The target is a bacterial GCN5-related N-acetyltransferase, or possibly one domain of it. The site is an exposed strand near its N-terminus and the face of a neighbouring helix.

Target sequence: MAIDIVIRDAEKKDLAAVIKIDADISIGVYGSVVDKKAYWQEIFDYYVLREKDKRVFLVAEEGGEVAGFIVGEARAWEFGSPLCGWVFAVEVSPARRTHGVGQMLFKAICDKLRQTGVSTIRTMVETDNKVTLSFYRSQGMRTGKHIELEMQI

Starting nanobody: QVQLVESGGGLVQAGGSLRLACIASGRISDIWIMAWFRQAPGKEREFVAAIYLGSGDTYYGESVKGRFTISRDNAKNTVYLQMNRLKPEDTAVYFCAASEEYPQNTSREKYYRFWGQGTQVTVSS

Modelled complex:
Amino acid sequence: MAIDIVIRDAEKKDLAAVIKIDADISIGVYGSVVDKKAYWQEIFDYYVLREKDKRVFLVAEEGGEVAGFIVGEARAWEFGSPLCGWVFAVEVSPARRTHGVGQMLFKAICDKLRQTGVSTIRTMVETDNKVTLSFYRSQGMRTGKHIELEMQI
Amino acid sequence: QVQLVESGGGLVQAGGSLRLACIASGRISDIWIMAWFRQAPGKEREFVAAIYLGSGDTYYGESVKGRFTISRDNAKNTVYLQMNRLKPEDTAVYFCAASEEYPQNTSREKYYRFWGQGTQVTVSS
């Protein structure tokens, strides 16, 4: 029996589900010392608990329960270029991975970011994260023209 | 608050064409999807077509697929329904609807919070 998937803006009540989904997927991704509850509270404070503008946090509901989420914003990119849409995170509950949740989340955030006036969407994927890279490529994303550089300060 | 106003209904002979328009006004920045539903006398309201306003993706009910086309003009906040090869069974009141949600299944009435008053389409044999 098919259960409808609905994408909506995240709300304060969704924090517990977001933490659980991340915990179920991300064992070891941030290292064992990262306080994931404090982390997601801070992300919620910035992306969900402010007035709506260029920040987007969407959740997918399946059967009345949160099945996944996607987070992004319209932001500056390189000097001289127009604002772009930036996708920060996408996660789908492992129990629901075959139901099209990720595709619906991506479609919705693209539409939401387009409403802010951007026409390009970008993201960043760790070099050995084949699963996430495969997902973004399946949605039509391709390697861009920029190189990430970092330095400890 | 979102207001939807339909126009373009009327009487047409079988095999003919008609184009409906729905103009949205008010707080439309929160609307993701617009759709057409129809209701013939004594029958339940039936899904006709839907369009995602951002992507332009469209979906159709089986009884109209291939004959009807939904489209949008976001600059005018208007959605159109082009109805070709009309049949007497297409006779109904056609309602425009809009959703603040982003459902995968666009055919379910429960996702549409805002509704127009409807426009009558009558197809004579």
């Amino acid at each position: 029996m098919a259960i409808d998937i609905v994408i909506r803006d995240a709300e304060k009540k969704d924090l517990a589900a977001v933490i659980k989904i991340d915990a179920d997927i991300s064992i070891g991704v941030y290292g064992s010392v990262v306080d994931k509850k404090a982390y997601w509270q801070e992300i919620f404070d910035y992306y969900v608990l402010r007035e709506k503008d260029k920040r987007v946090f969407l959740v997918a509901e399946e059967g009345g329960e949160v099945a996944g989420f996607i987070v992004g914003e319209a932001r500056a990119w390189e000097f001289g270029s127009p604002l772009c849409g930036w996708v920060f995170a996408v996660e789908v509950s492992p129990a629901r991975r075959t139901h099209g949740v990720g595709q619906m989340l991506f479609k919705a955030i693209c539409d939401k970011l387009r409403q802010t006036g951007v026409s390009t969407i970008r993201t960043m994927v760790e070099t050995d994260n084949k699963v996430t890279l495969s997902f973004y490529r399946s949605q039509g994303m391709r390697t861009g023209k920029h190189i990430e550089l970092e330095m400890q300060i | 608050q979102v207001q939807l106003v339909e126009s373009g209904g009327g009487l047409v002979q079988a095999g003919g064409s008609l184009r409906l328009a729905c103009i949205a006004s008010g707080r439309i920045s929160d609307i993701w999807i617009m759709a057409w539903f129809r209701q013939a006398p004594g029958k339940e309201r039936e899904f006709v077509a839907a369009i995602y306003l951002g992507s332009g993706d469209t979906y159709y009910g089986e009884s109209v697929k291939g004959r009807f086309t939904i489209s949008r003009d976001n600059a005018k906040n208007t959605v159109y329904l082009q109805m070709n090869r009309l049949k007497p069974e297409d006779t109904a009141v056609y309602f425009c609807a809009a959703s603040e949600e982003y459902p995968q299944n666009t055919s379910r009435e429960k996702y549409y919070r805002f509704w127009g008053q409807g426009t009558q389409v009558t197809v004579s044999s």

Numbering runs sequentially along each chain, without an antibody scheme. None of these nanobodies has been made or assayed; all structures and effects on binding are computed.

The target's strand carries Ile5, Val6 and Ile7, just after the loop residue Asp4, and its helix presents Met104, Lys107, Ala108, Asp111, Lys112, Arg114 and Gln115. In the binder's CDR3, Tyr102 and Gln104 pair backbone to backbone with the strand, while Arg108 and Tyr111 hold target Asp4. CDR1 and CDR2 meet the helix. This starting design is the current lead until a mutant outranks it.

Q: What happens with Tyr52Val and Ser55Tyr, both in CDR2?

A: The mutant ranks far lower. Binder Tyr52 only grazes the target helix, while Ser55 makes a backbone hydrogen bond to target Asp111. With a ring removed at one position and added at the other, the model cannot place the nanobody reliably. Either change might spoil the fit.

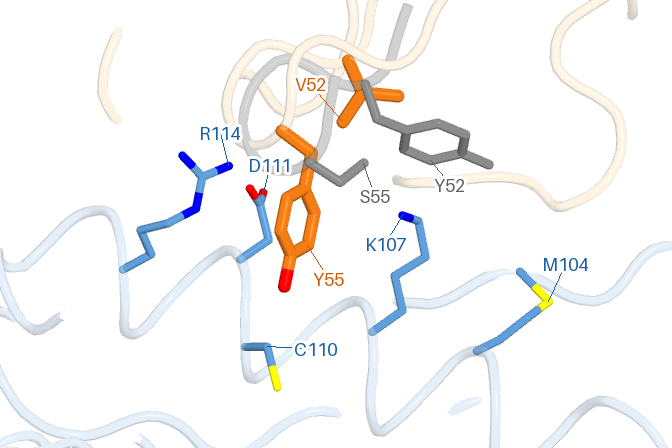
Ser55Tyr and Tyr52Val near target Lys107, Asp111 and Arg114, with old side chains gray, new ones orange and target residues blue. Dashes in these pictures mark polar contacts in a single prediction; some don't hold up in repeat predictions, and the text doesn't count them.

Q: How about Ser55Lys in CDR2 with Tyr111Arg in CDR3?

A: By the model, this pair is far less likely to bind, and its position on the target is uncertain. Positive charges look attractive beside target Asp111 and Asp4. But binder Tyr111 both hydrogen-bonds to Asp4 and packs against Asp4 and Val6, a job that flexible arginine may do poorly.

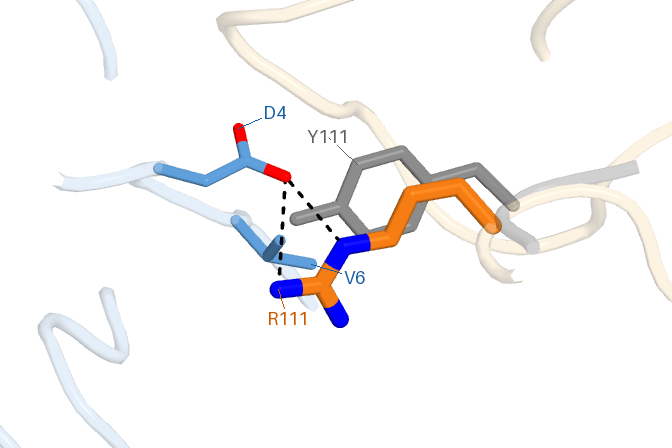
Tyr111Arg beside target Asp4 and Val6.

Q: What do Trp32Tyr in CDR1, Tyr52Ala in CDR2 and Lys110Arg in CDR3 do?

A: Together they are expected to hurt badly, and no dependable complex emerges. Binder Trp32 rests on target Leu58, Ala108 and Lys112, where tyrosine would offer a smaller ring with a polar tip. Alanine removes the ring at 52, while Lys110 hardly reaches target Asp4. The aromatic changes are the likelier causes.

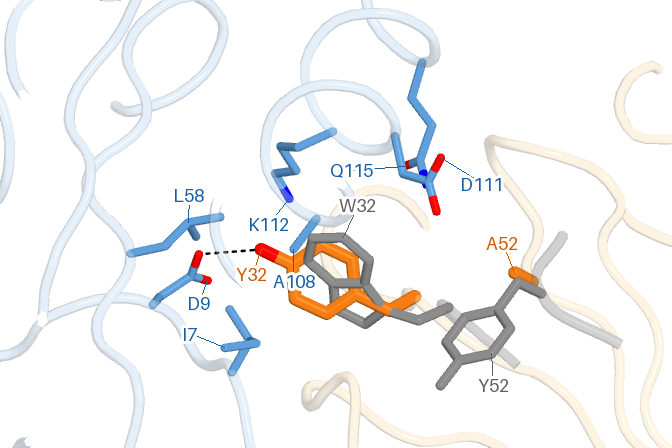
Trp32Tyr and Tyr52Ala with target Leu58, Ala108, Asp111 and Lys112.

Q: Suppose each CDR takes one substitution: Ser29Arg, Gly54Ala and Glu101Lys?

A: This mutant ranks higher and becomes the current lead. Binder Ala54 packs on target Asp111, where glycine made a backbone hydrogen bond to Arg114. Arg29 still only brushes target Gln115, and Lys101 keeps the contact with Val6. Binder Trp32 leaves target Ala108 and gains Gln115, and Ser55 loses its hydrogen bond. The new methyl group may improve the fit, though the added positive charge could also matter.

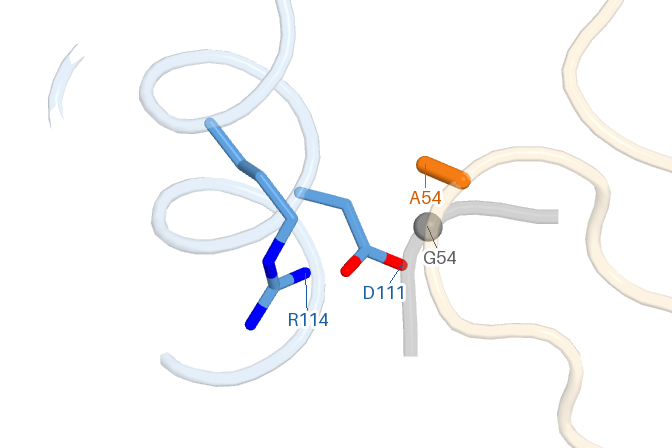
Gly54Ala beside target Asp111 and Arg114.

Q: How does the lead take Arg29Gln, Trp32Met, Tyr59Trp and Pro103Ile?

A: It ranks far lower with them, and the model settles on no trustworthy arrangement. Of these four binder residues, only Trp32 has substantial contacts, now with target Asp111, Lys112 and Gln115. Methionine is hydrophobic but lacks a flat ring, which may be what this surface needs.

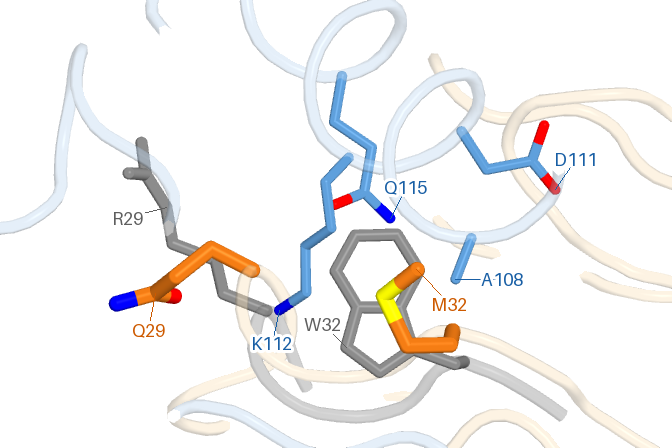
Trp32Met and Arg29Gln near target Ala108, Asp111, Lys112 and Gln115.

Q: And Tyr52Trp in CDR2, with Pro103Ile and Tyr111Val in CDR3?

A: The model makes this mutant less likely to bind. Binder Trp52 gains packing on target Lys107, to which Ser55 and Tyr102 add hydrogen bonds. However, Val111 loses tyrosine's contacts with target Asp4 and Val6, Lys101 also leaves Val6, and Ile103 merely skims Met104. The gains on the helix apparently cannot repay the losses along the strand.

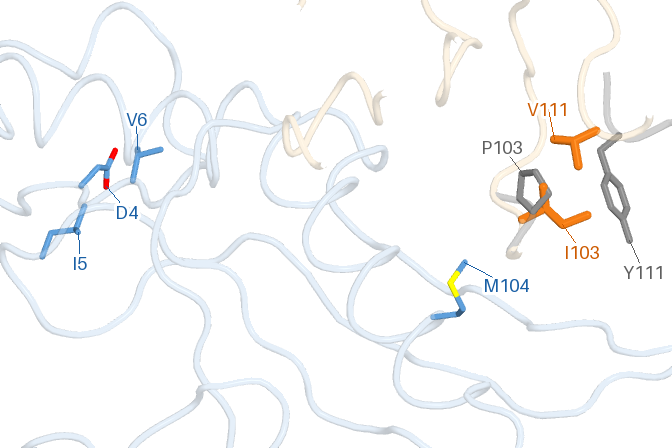
Pro103Ile and Tyr111Val by target Asp4, Ile5, Val6 and Met104.

Q: What if two side chains shrink, through Trp32Phe in CDR1 and Gln104Ser in CDR3?

A: The ranking is essentially unchanged, so the lead stays. Binder Phe32 packs on target Ala108, Asp111 and Lys112. Ser104 keeps glutamine's contacts with target Ile5 and Met104 and adds a side-chain hydrogen bond to the Ile5 backbone. Binder Ile31 gains a backbone hydrogen bond to target Gln115, but Asp57 loses its salt bridge to Lys107, perhaps evening things out.

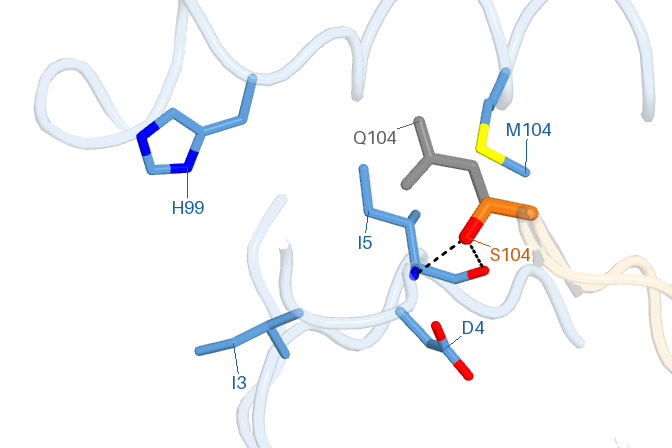
Gln104Ser beside target Asp4, Ile5 and Met104.

Q: What if Trp32Phe and Gln104Ser come with Ile31Leu and Ile33Leu in CDR1?

A: These four are expected to help, and all pass into the current lead. Binder Phe32 and Ser104 behave as in the previous mutant, and Leu31 makes the same backbone bond to target Gln115. Leu33 has no lasting contact. The Asp57 salt bridge again disappears, and binder Tyr102 lets go of target Asp111. The comparison points to the leucines, but contacts do not explain the gain; they may help shape CDR1.

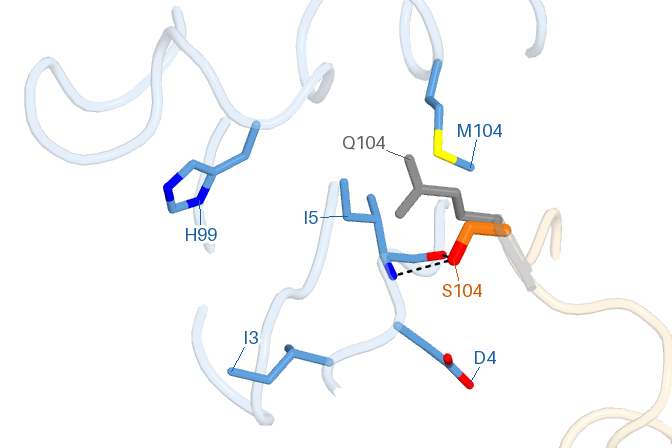
Gln104Ser with target Ile5 and Met104 nearby.

Q: What follows from Leu31Phe in CDR1 and Tyr102Asp in CDR3?

A: The design ranks lower. Binder Phe31 preserves the bond to target Gln115, and Lys101 picks up Arg8. Asp102 still pairs with and touches target Ile7, but loses tyrosine's packing on Met104, Lys107 and Ala108. A short, charged side chain seems unable to span strand and helix as the ring does.

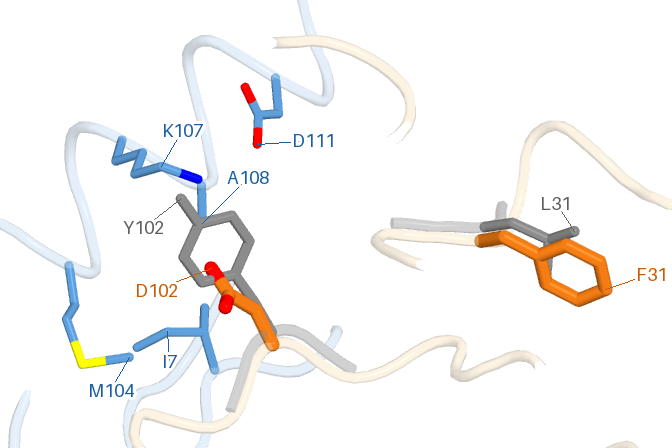
Tyr102Asp and Leu31Phe, shown with target Ile7, Met104, Lys107 and Ala108.

Q: What do Asp30Trp and Leu31Thr in CDR1, plus Ser55Ala in CDR2, amount to?

A: They make little predicted difference and are not kept. Binder Trp30 packs on target Lys112, which aspartate scarcely touched. Thr31 retains the bond to target Gln115, as a backbone contact can with different side chains. Ala55, like serine, just skirts target Asp111 and Arg114. An extra contact need not raise the ranking.

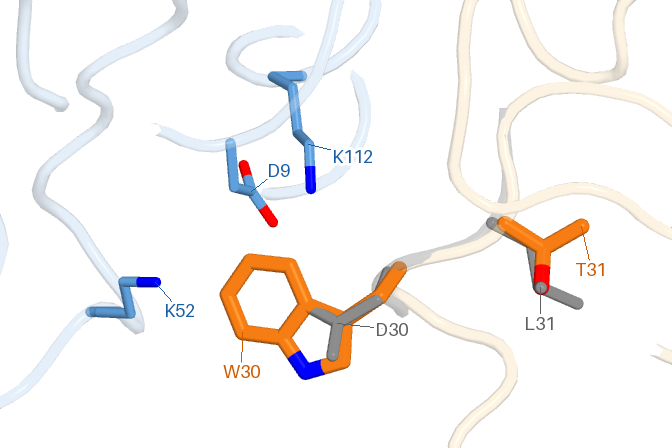
Asp30Trp and Leu31Thr near target Asp9, Lys52 and Lys112.

Q: Where do Ala54Arg in CDR2 and Tyr111Leu in CDR3 leave the design?

A: Far less likely to bind, by the model, which finds no convincing placement. Binder Ala54 sits against target Asp111, where arginine could be crowded or repelled by nearby Arg114. Leucine at 111 cannot make tyrosine's hydrogen bond to target Asp4. Either could be responsible.

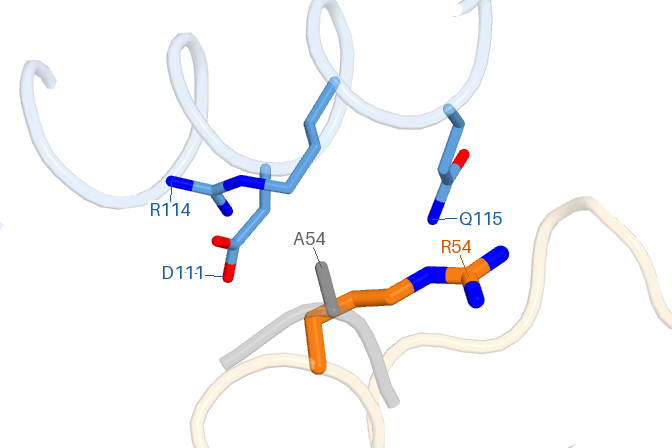
Ala54Arg by target Asp111, Arg114 and Gln115.

Q: What about Tyr102Leu and Tyr111Trp, both in CDR3?

A: A steep drop in rank follows, with no reliable binding geometry. Leucine may be too short to cover target Ile7 and the helix together. Tryptophan stays aromatic, but is bulkier and lacks the hydroxyl suited to target Asp4. Hydrophobicity alone does not appear sufficient.

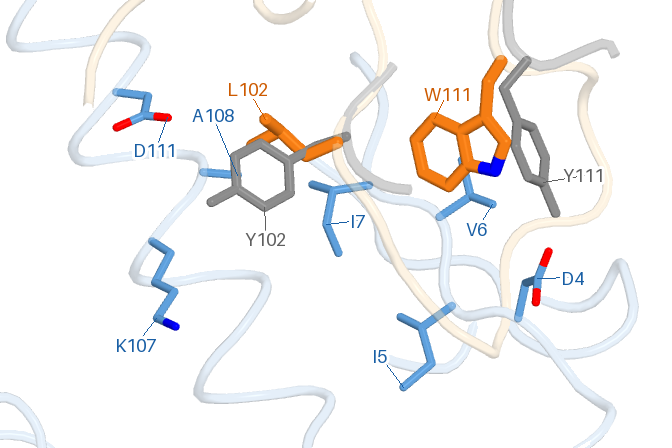
Tyr102Leu and Tyr111Trp overlaid on the lead's pose, with target Asp4, Val6, Ile7 and Ala108.

Q: How does Phe32His in CDR1 fare alongside Tyr102Asn, Ser104Pro and Arg108Val in CDR3?

A: The set is expected to hurt severely, and the model cannot position the binder with confidence. Histidine and asparagine put smaller, polar groups where rings pack against the target helix. Proline lacks the backbone NH used in strand pairing and could disrupt the bond to target Ile5. Valine cannot keep arginine's salt bridge to target Asp4. Their separate costs are unknown.

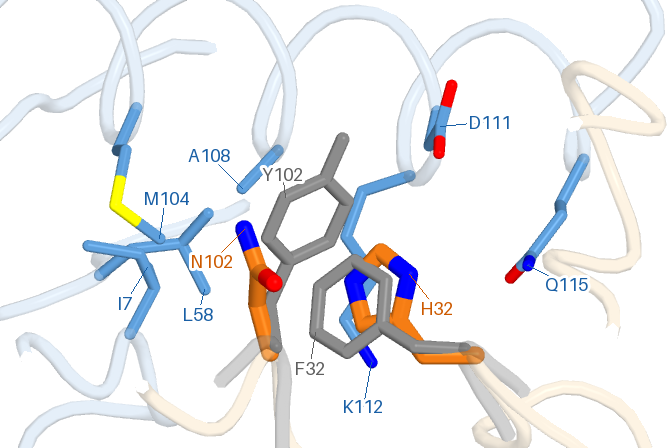
Phe32His and Tyr102Asn superposed on the lead's pose, with target Ile7, Met104, Ala108 and Lys112.

Q: What is the effect of Phe32Tyr in CDR1 with Tyr102Val and Tyr111Val in CDR3?

A: This mutant ranks much lower and has no well-defined place on the target. Binder position 32 gains a hydroxyl near target Ala108, while the valines remove the rings lying on Ile7 and Val6. Losing both CDR3 rings plausibly leaves too little surface against the strand.

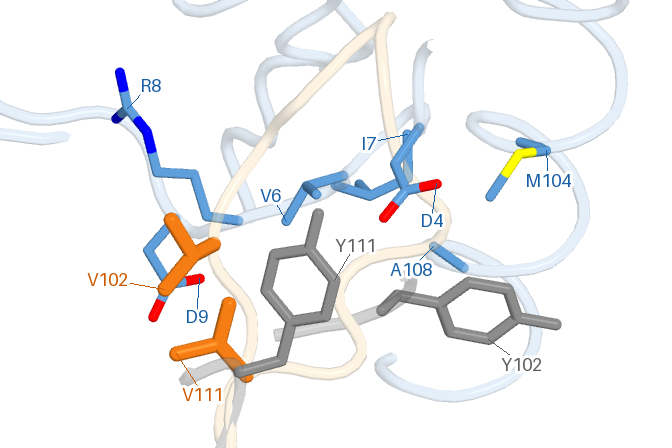
Tyr102Val and Tyr111Val laid over the lead's pose, with target Asp4, Val6, Ile7 and Met104.

Q: What comes of Asp57Asn in CDR2 and Pro103Leu in CDR3?

A: The model finds this mutant more likely to bind, and it becomes the current lead. Binder position 57 has no persistent target contact before or after. Leu103 packs on target Val6, which proline only brushed, so added hydrophobic contact is a reasonable explanation. Isoleucine made no such contact earlier, although it came with different substitutions.

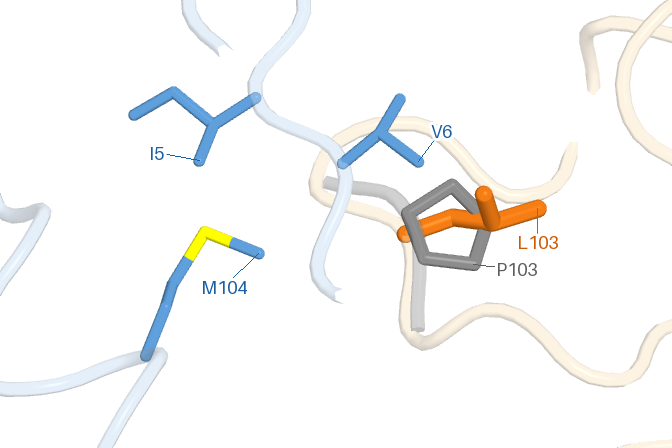
Pro103Leu beside target Ile5, Val6 and Met104.

Q: What happens with Tyr102Glu and Leu103Tyr, neighbours in CDR3?

A: They are expected to hurt greatly, and the predicted placement becomes unreliable. Glutamate brings a negative charge to the largely hydrophobic patch of target Ile7, Met104 and Ala108, close to Asp111. Tyrosine at 103 may also fit Val6 less well than leucine does.

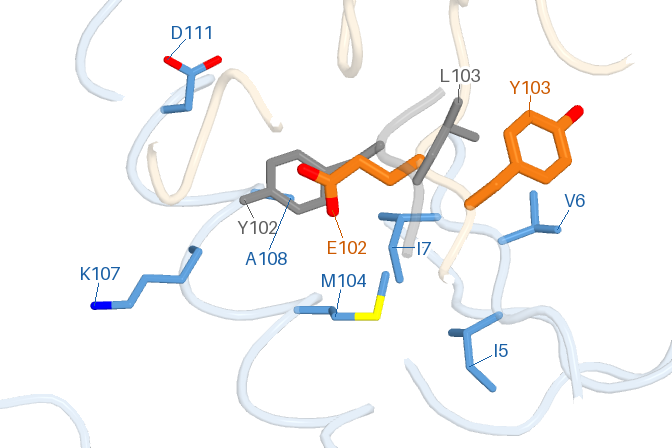
Tyr102Glu and Leu103Tyr with target Val6, Ile7, Met104 and Asp111.

The best design overall carries Ser29Arg, Ile31Leu, Trp32Phe, Ile33Leu, Gly54Ala, Asp57Asn, Glu101Lys, Pro103Leu and Gln104Ser. It ranks far higher than the start, although its predicted interface is only moderately confident and leaves binder Arg27 near the like-charged target Lys52.

Final sequence: QVQLVESGGGLVQAGGSLRLACIASGRIRDLFLMAWFRQAPGKEREFVAAIYLASGNTYYGESVKGRFTISRDNAKNTVYLQMNRLKPEDTAVYFCAASEKYLSNTSREKYYRFWGQGTQVTVSS

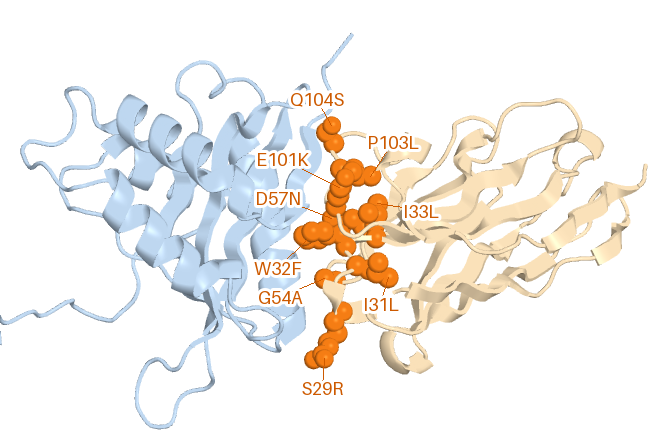
The final complex, with the target pale blue, the binder pale orange and side chains that differ from the start as orange spheres.

The predictions favor a CDR3 that pairs with the target's strand through positions 102 and 104. They favor Tyr102 bridging target Ile7 and the helix, Leu103 and Lys101 against Val6, a small polar Ser104 at Ile5, and Arg108 with Tyr111 holding Asp4. On the helix, they favor a hydrophobic ring at binder position 32, a small Ala54 against target Asp111, and a backbone bond from position 31 to Gln115.

They argue against replacing binder Tyr52, Tyr102 or Tyr111, since every mutant that does so ranks lower, and against large side chains at 54 or 55 or polar rings at 32. Because these substitutions always come in groups, each preference is an inference. Above all, the predictions favor preserving the strand pairing and the aromatic rings around it while adding modest packing nearby.